The target is the OCT domain of the GTPase Obg from Mesoplasma florum. Its binding site combines a helical face, rich in acidic residues and leucines, with neighbouring strands and loops. The binder is a nanobody, and both chains are numbered sequentially, without an antibody numbering scheme.

Target sequence: RLEEDEEDIQIINKGNGRWEVAGDTIYKIYQKFPITTDDNLLLFNEKLKKSGVYDMLRERGVGAGDIVKVFEYELEWMD

Starting nanobody: QVQLQESGGGLVQAGGSLRLSCAGSGRTSRIIVMAWFRQAPGKEREFVSSIRTSDDSTVYRDSVKGRFTIARDNAANAVYLQMNSLKPEDTAVYYCAAQARGVLNPYWGQGTQVTVSS

Co-folded model of the target and the binder:
């Protein structure tokens, strides 16, 4: 049985409404859509959703107003 | 929070035109990009066009360049998609999206159906 790259997505709950998202899958998405431009942020986030990261965050209890760190960027989660 | 409401979809003959509208409400002052995506049955949702709110610069999917025009009305917190020379391949549900500064997940509308018949 071949596993998908689920191991390459790391969700870290730092407490106090702060989260970190990392892993090879996230890095690969960033390489295609570097979030240094506003246009790429939207496309990056669409790919991030398709990778399952949003579902993983929801399953772990992310809430509105929490801060999710992706690389050096701190981004607010909105419901 | 931001809410997006699309309108303007419908049935049109190939070669025809439609103008889609997306009205934004709520905390729209932090919106940095507004965009249109579309999804045909059985296919992945795909990017169509975007407009940056800071300078109105635009991006288009190659297959719609020269036929579609995105524009926005800052005073109305609205974005429009003028679709000319429509083809059956443009048939899809069109979704409005908005990206807010400092926010991870974008806001999405409910979609509006565009059907292009030959």
């Amino acid at each position: 049985r071949l596993e998908e790259d689920e191991e390459d997505i790391q969700i870290i709950n730092k407490g106090n409404g702060r989260w970190e998202v990392a892993g090879d899958t996230i890095y690969k998405i960033y390489q295609k859509f570097p979030i240094t431009t506003d246009d790429n942020l939207l496309l990056f986030n669409e790919k991030l959703k398709k990778s399952g990261v949003y579902d993983m965050l929801r399953e772990r209890g992310v809430g509105a107003g929490d801060i999710v760190k992706v690389f050096e960027y701190e981004l607010e989660w909105m419901d | 929070q931001v809410q997006l409401q699309e309108s303007g979809g419908g049935l049109v003959q190939a070669g025809g035109s439609l103008r889609l509208s997306c009205a934004g409400s709520g905390r729209t002052s932090r919106i940095i990009v507004m965009a249109w995506f579309r999804q045909a049955p059985g296919k992945e949702r795909e990017f169509v066009s975007s407009i940056r709110t800071s300078d109105d610069s635009t991006v288009y999917r190659d297959s719609v360049k020269g036929r579609f025009t995105i524009a926005r009305d800052n005073a109305a917190n609205a974005v429009y998609l003028q679709m000319n020379s429509l083809k059956p391949e443009d048939t899809a549900v069109y979704y409005c999206a908005a990206q807010a500064r400092g926010v991870l997940n974008p806001y999405w509308g409910q979609g509006t159906q565009v059907t292009v018949s030959s």

All structures here are computed, and every effect described is a model's prediction, not a measurement. Each variant is built on the current lead and compared with it.

## R52 in CDR2

What does R52K do to the starting design? Predicted binding is about the same, so the replacement is not kept. Lysine preserves arginine's salt bridge to target D39 and also packs against it, suggesting that either positive side chain serves.

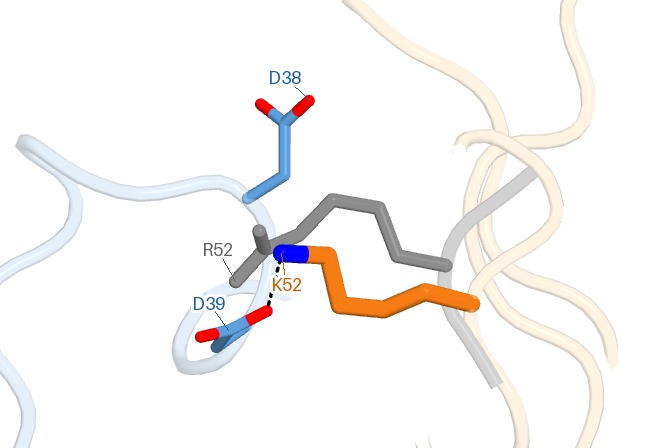
R52K beside target D38 and D39, with the old side chain gray, the new one orange and target residues blue. Here and below, any dashes link polar atoms that lie close in one sampled model; the text follows the consensus of the predictions, so the two can differ.

## Y107 in CDR3

How does Y107P fare? The modelled interaction is essentially unchanged, and the current lead stays. Tyrosine only grazes target M78, and proline makes no lasting contact. Other contacts are traded, with no net benefit.

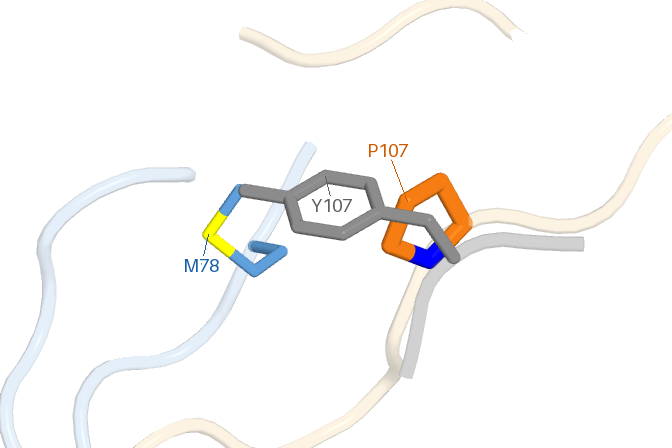
Y107P with target M78.

## N105 and Y107 in CDR3

What follows from N105F/Y107I? A large predicted loss, and the pair is dropped. N105 lies against target Y54 and W77 and hydrogen-bonds to the backbone of M78, a bond phenylalanine's side chain cannot make. That may matter, but the variant has no reliable pose and neither replacement is isolated.

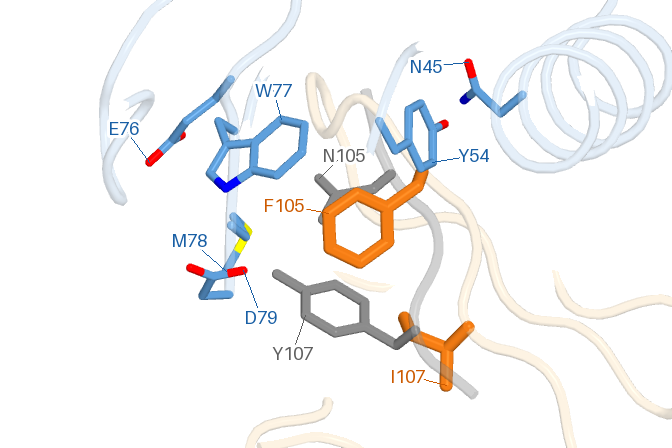
N105F/Y107I with target N45, Y54, W77 and M78.

## P106 in CDR3

What is the effect of P106E? This is a far poorer predicted binder and is set aside. Proline rests on target L42 and N45, whereas the glutamate variant cannot be placed with confidence. Plausibly the loop loses rigidity while gaining a charge ill suited to a leucine surface.

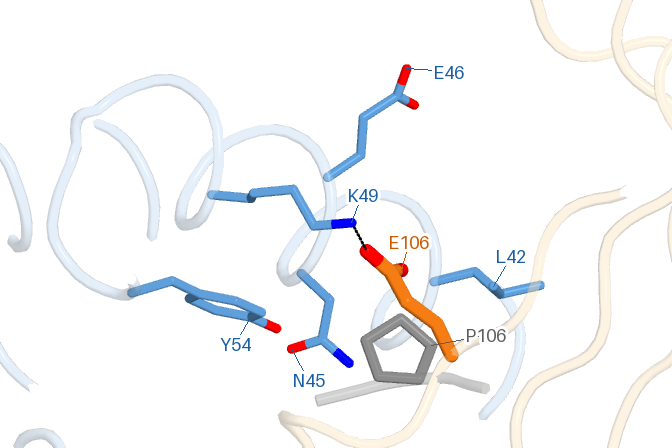
P106E with target L42, N45 and E46.

## G102 in CDR3

Does G102L change anything? Predicted binding stays level, so glycine remains. Both residues hydrogen-bond to target E76 backbone to backbone, and the leucine side chain adds no contact.

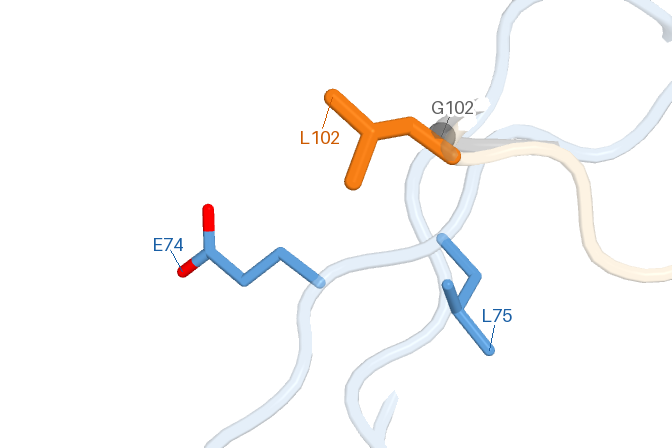
G102L with target E74 and L75.

## V103 and L104 in CDR3

How does V103I/L104F compare? It brings a predicted gain and becomes the current lead. L104 occupies a hydrophobic pocket formed by target Y54, V68, L75 and W77, and the larger phenylalanine also reaches L48 and V70. I103 keeps valine's contact with target M78 and adds E76. Fuller packing probably helps, though the credit cannot be divided.

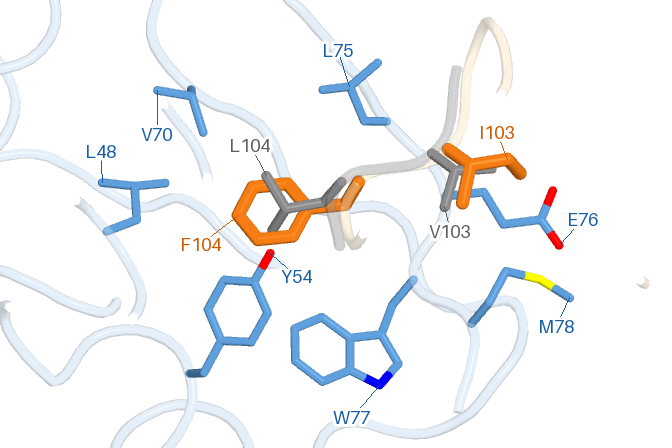
V103I/L104F with target L48, Y54, V70, E76, W77 and M78.

## F104 in CDR3

What happens with F104H? The modelled interaction gets stronger, and this variant takes over as the current lead. The pose shifts, with histidine lying on target M78, outside the pocket that held phenylalanine. Binder R30 gains a salt bridge to target E76, both R30 and A100 pack on M78, and binder R45 no longer sits close to the like charge of target K49.

In the resulting arrangement, binder I103 fills the pocket. The more polar histidine probably favors this slip of the loop by one residue.

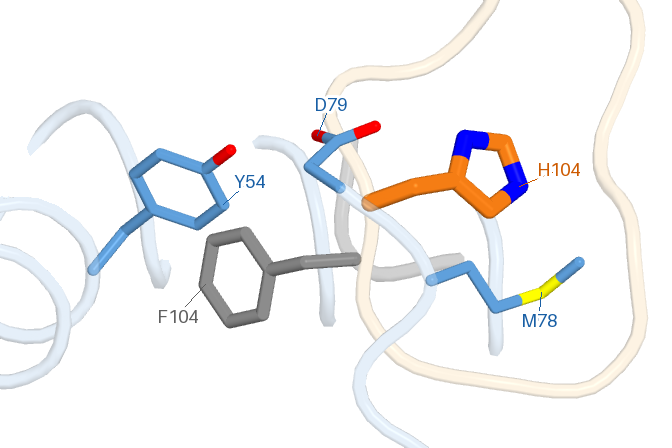
F104H with target Y54, M78 and D79, the old binder laid onto the new pose.

## I32 in CDR1

What comes of I32V? The variant is expected to be a stronger binder and is carried forward. Valine packs on target D38 just as isoleucine does, and binder P106 picks up target E46. The contacts do not clearly explain the gain.

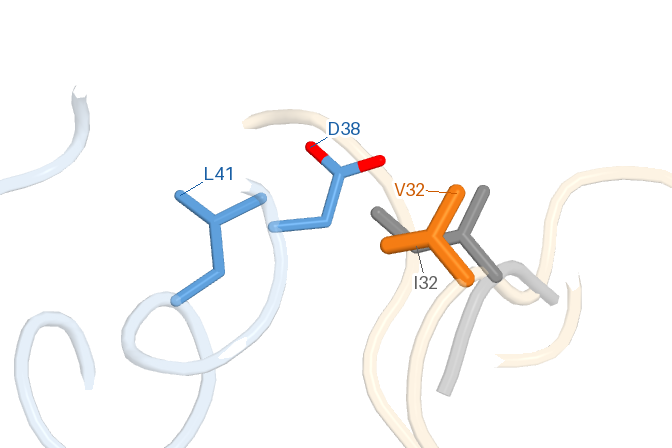
I32V with target D38 and L41.

## G102 and H104 in CDR3

Where does G102S/H104F leave the design? It is a poorer predicted binder, so the current lead stands. Serine keeps the backbone bond to target N45 and adds packing on M78. Phenylalanine leaves M78 for target L48, K49, V53, Y54 and W77, while binder I103 loses Y54. The ring may be crowding I103, although serine could share the blame.

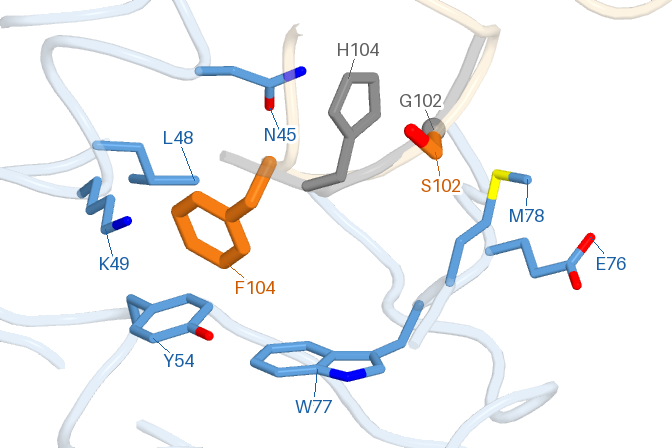
G102S/H104F with target L48, K49, Y54, W77 and M78.

## Q99 in CDR3

What does Q99D do? The modelled interaction gets much weaker, and glutamine stays. It spans target L41, L42 and N45, while the shorter aspartate touches only the leucines. Negative charge against these nonpolar residues, on an already acidic face, is probably costly.

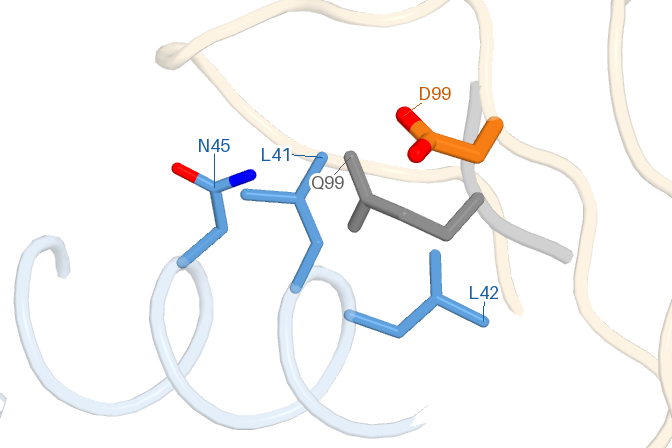
Q99D with target L41, L42 and N45.

## I103 and N105 in CDR3

How does I103S/N105D turn out? The predicted loss is large, and neither replacement is kept. I103 packs among target L48, Y54, V68, L75 and W77, while N105 hydrogen-bonds to Y54. Small, polar serine would fill that pocket poorly, but with two changes and no dependable pose, the cause remains uncertain.

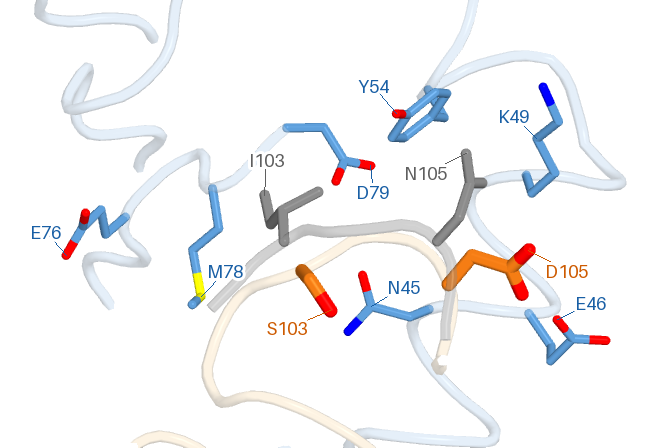
I103S/N105D with target Y54, E76, M78 and D79, the variant laid onto the earlier design's pose.

## H104 in CDR3

What is the result of H104L? It is expected to be a much weaker binder and is discarded. The pose shifts as leucine leaves target M78 and enters the pocket beside V68, L75 and W77. Binder R30 loses target E76 and M78, and binder R45 again approaches target K49. A hydrophobic residue here appears to compete with I103, drawing the loop toward its earlier arrangement.

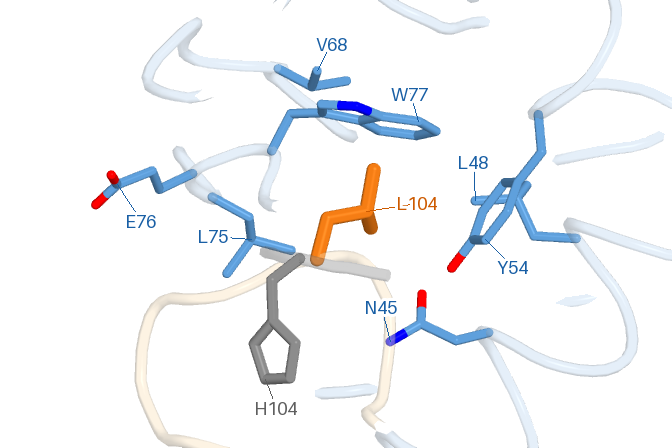
H104L with target N45, V68, L75 and W77, the old binder laid onto the new pose.

## R30 in CDR1 and H104 in CDR3

What about R30L/H104P? It is a far poorer predicted binder, leaving the current lead in place. No trustworthy pose emerges. Leucine cannot form R30's salt bridge to target E76, and proline constrains a stretch of backbone that bonds to target N45. Either could be responsible.

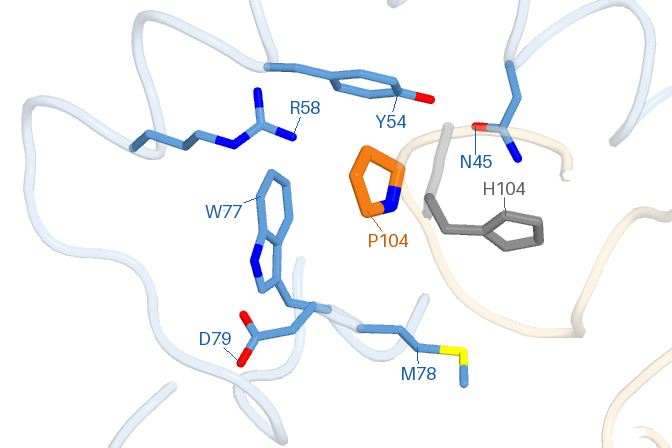
H104P with target N45, Y54 and M78.

## R101 in CDR3

How does R101L affect the design? The modelled interaction gets weaker, so arginine is retained. It forms a salt bridge with target D38 and packs on L41, whereas leucine merely brushes L41 and M78. Both charge and reach seem useful here.

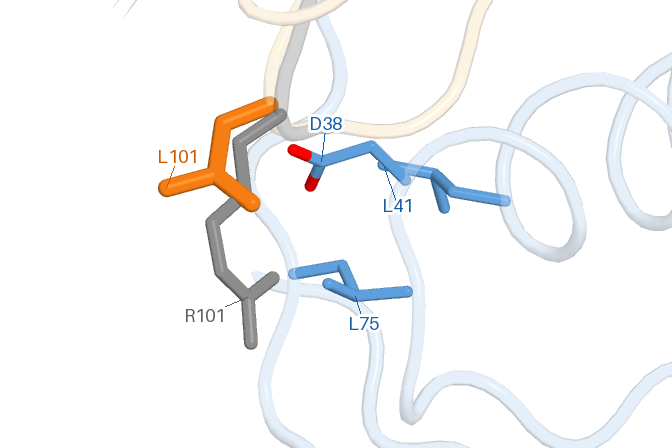
R101L with target D38, L41 and L75.

## A97 and N105 in CDR3

What does A97L/N105D bring? A large predicted loss, and the current lead is unchanged. L97 packs on target L42, which alanine hardly reaches. D105 trades hydrogen bonds with target Y54 and D79 for a salt bridge to K49. Meanwhile binder F37 loses target L43, and binder Q99 and H104 lose contacts with target N45. The new contacts seem not to repay these losses, though neither replacement can be singled out.

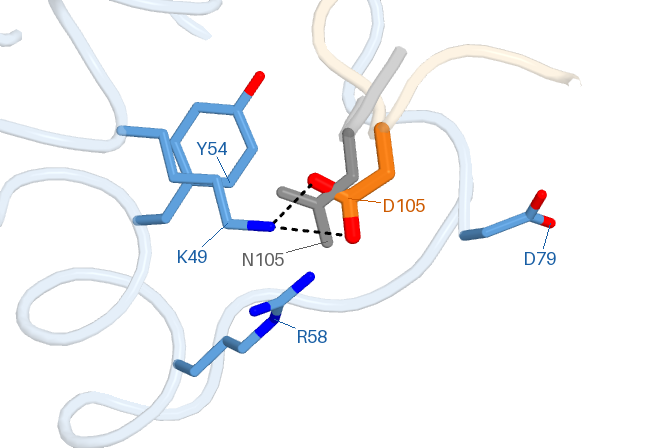
N105D with target K49, Y54 and D79.

## I103 in CDR3

What is the outcome of I103L? The variant is expected to be a weaker binder and is not adopted. Leucine keeps most pocket contacts and the backbone bonds to target E76 and M78, but misses L48. Binder H104 also switches its backbone bond from target N45 to Y54. Since the two side chains are isomers, shape is the likely difference.

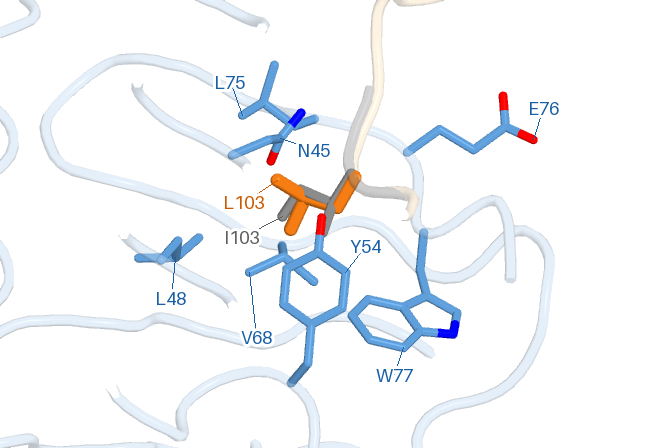
I103L with target L48, Y54, V68, L75 and W77.

## S57 in CDR2

What does S57R change? There is no clear predicted gain or loss, and serine stays. It has no stable target contact, while arginine forms a salt bridge to target D39. Binder R52 already pairs with D39 in the current lead, so a second partner may add little.

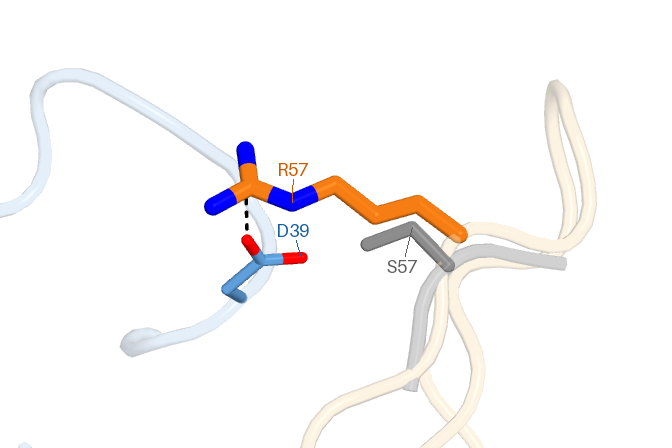
S57R with target D39.

## I103 and arginine

How does I103R perform? The modelled interaction gets far weaker, and the replacement is rejected. The variant's pose is unresolved, but a long, charged side chain is presumably a poor match for the nonpolar pocket that isoleucine fills.

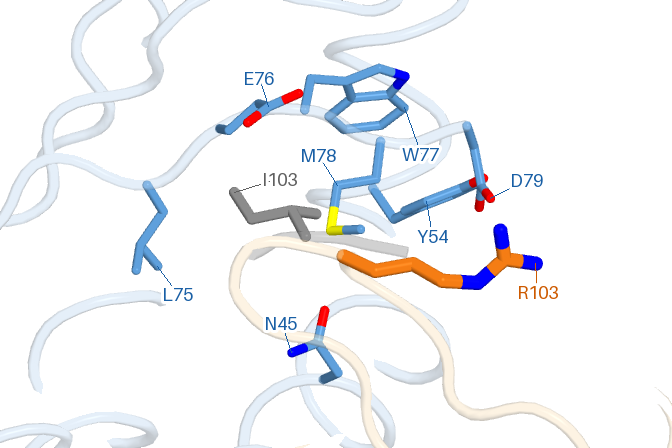
I103R with target Y54, L75 and W77, the variant laid onto the earlier design's pose.

## I103 and valine

And I103V? It gives a large predicted loss, so isoleucine stays. Valine is one carbon shorter and may underfill the pocket, though no reliable pose confirms this. The starting design also has V103, but there L104 supplies the pocket contacts, a role H104 does not take on.

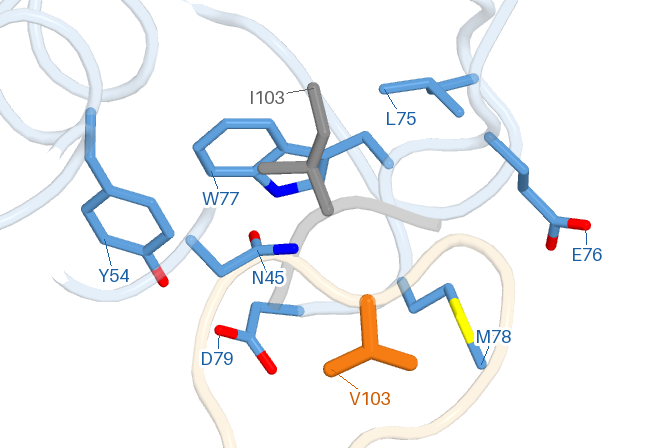
I103V with target Y54, L75 and W77, the variant laid onto the earlier design's pose.

## What this target wants

The best design overall carries I32V/V103I/L104H. It is a far better predicted binder than the start, and its interface is modelled with confidence.

Final nanobody: QVQLQESGGGLVQAGGSLRLSCAGSGRTSRIVVMAWFRQAPGKEREFVSSIRTSDDSTVYRDSVKGRFTIARDNAANAVYLQMNSLKPEDTAVYYCAAQARGIHNPYWGQGTQVTVSS

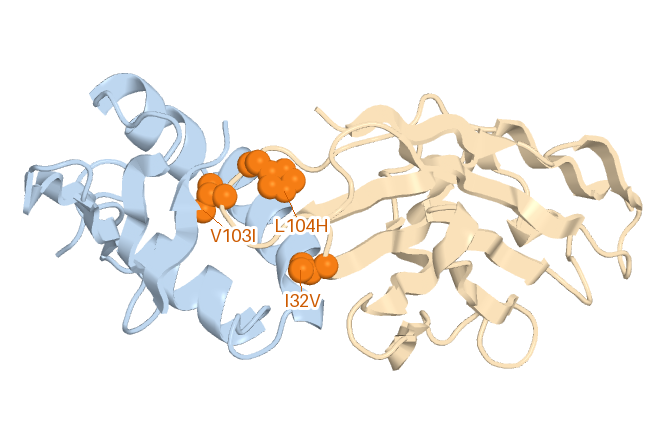
The final complex, with the target pale blue, the binder pale orange and side chains that differ from the start as orange spheres.

The predictions favor one well-fitted hydrophobic side chain in the target pocket of L48, Y54, V68, L75 and W77, supported by backbone bonds to E76 and M78. Isoleucine at binder position 103 does this best among the residues tried. Next to it, they favor the more polar H104 lying on target M78.

Around the pocket, the favored design places positive side chains against the target's acids: binder R30 with E76, R45 with E46, R52 with D39 and R101 with D38. Neutral Q99 and rigid P106 cover target L42 and N45, binder F37 packs on target L42 and L43, and V32 rests on target D38. Binder N105 hydrogen-bonds to target Y54, and every variant replacing it shows a predicted loss, though always alongside another change.

The predictions argue against acidic residues at binder positions 99 and 106, losing the arginine at 101, a smaller or charged residue at 103, and a hydrophobic rival for the pocket at 104.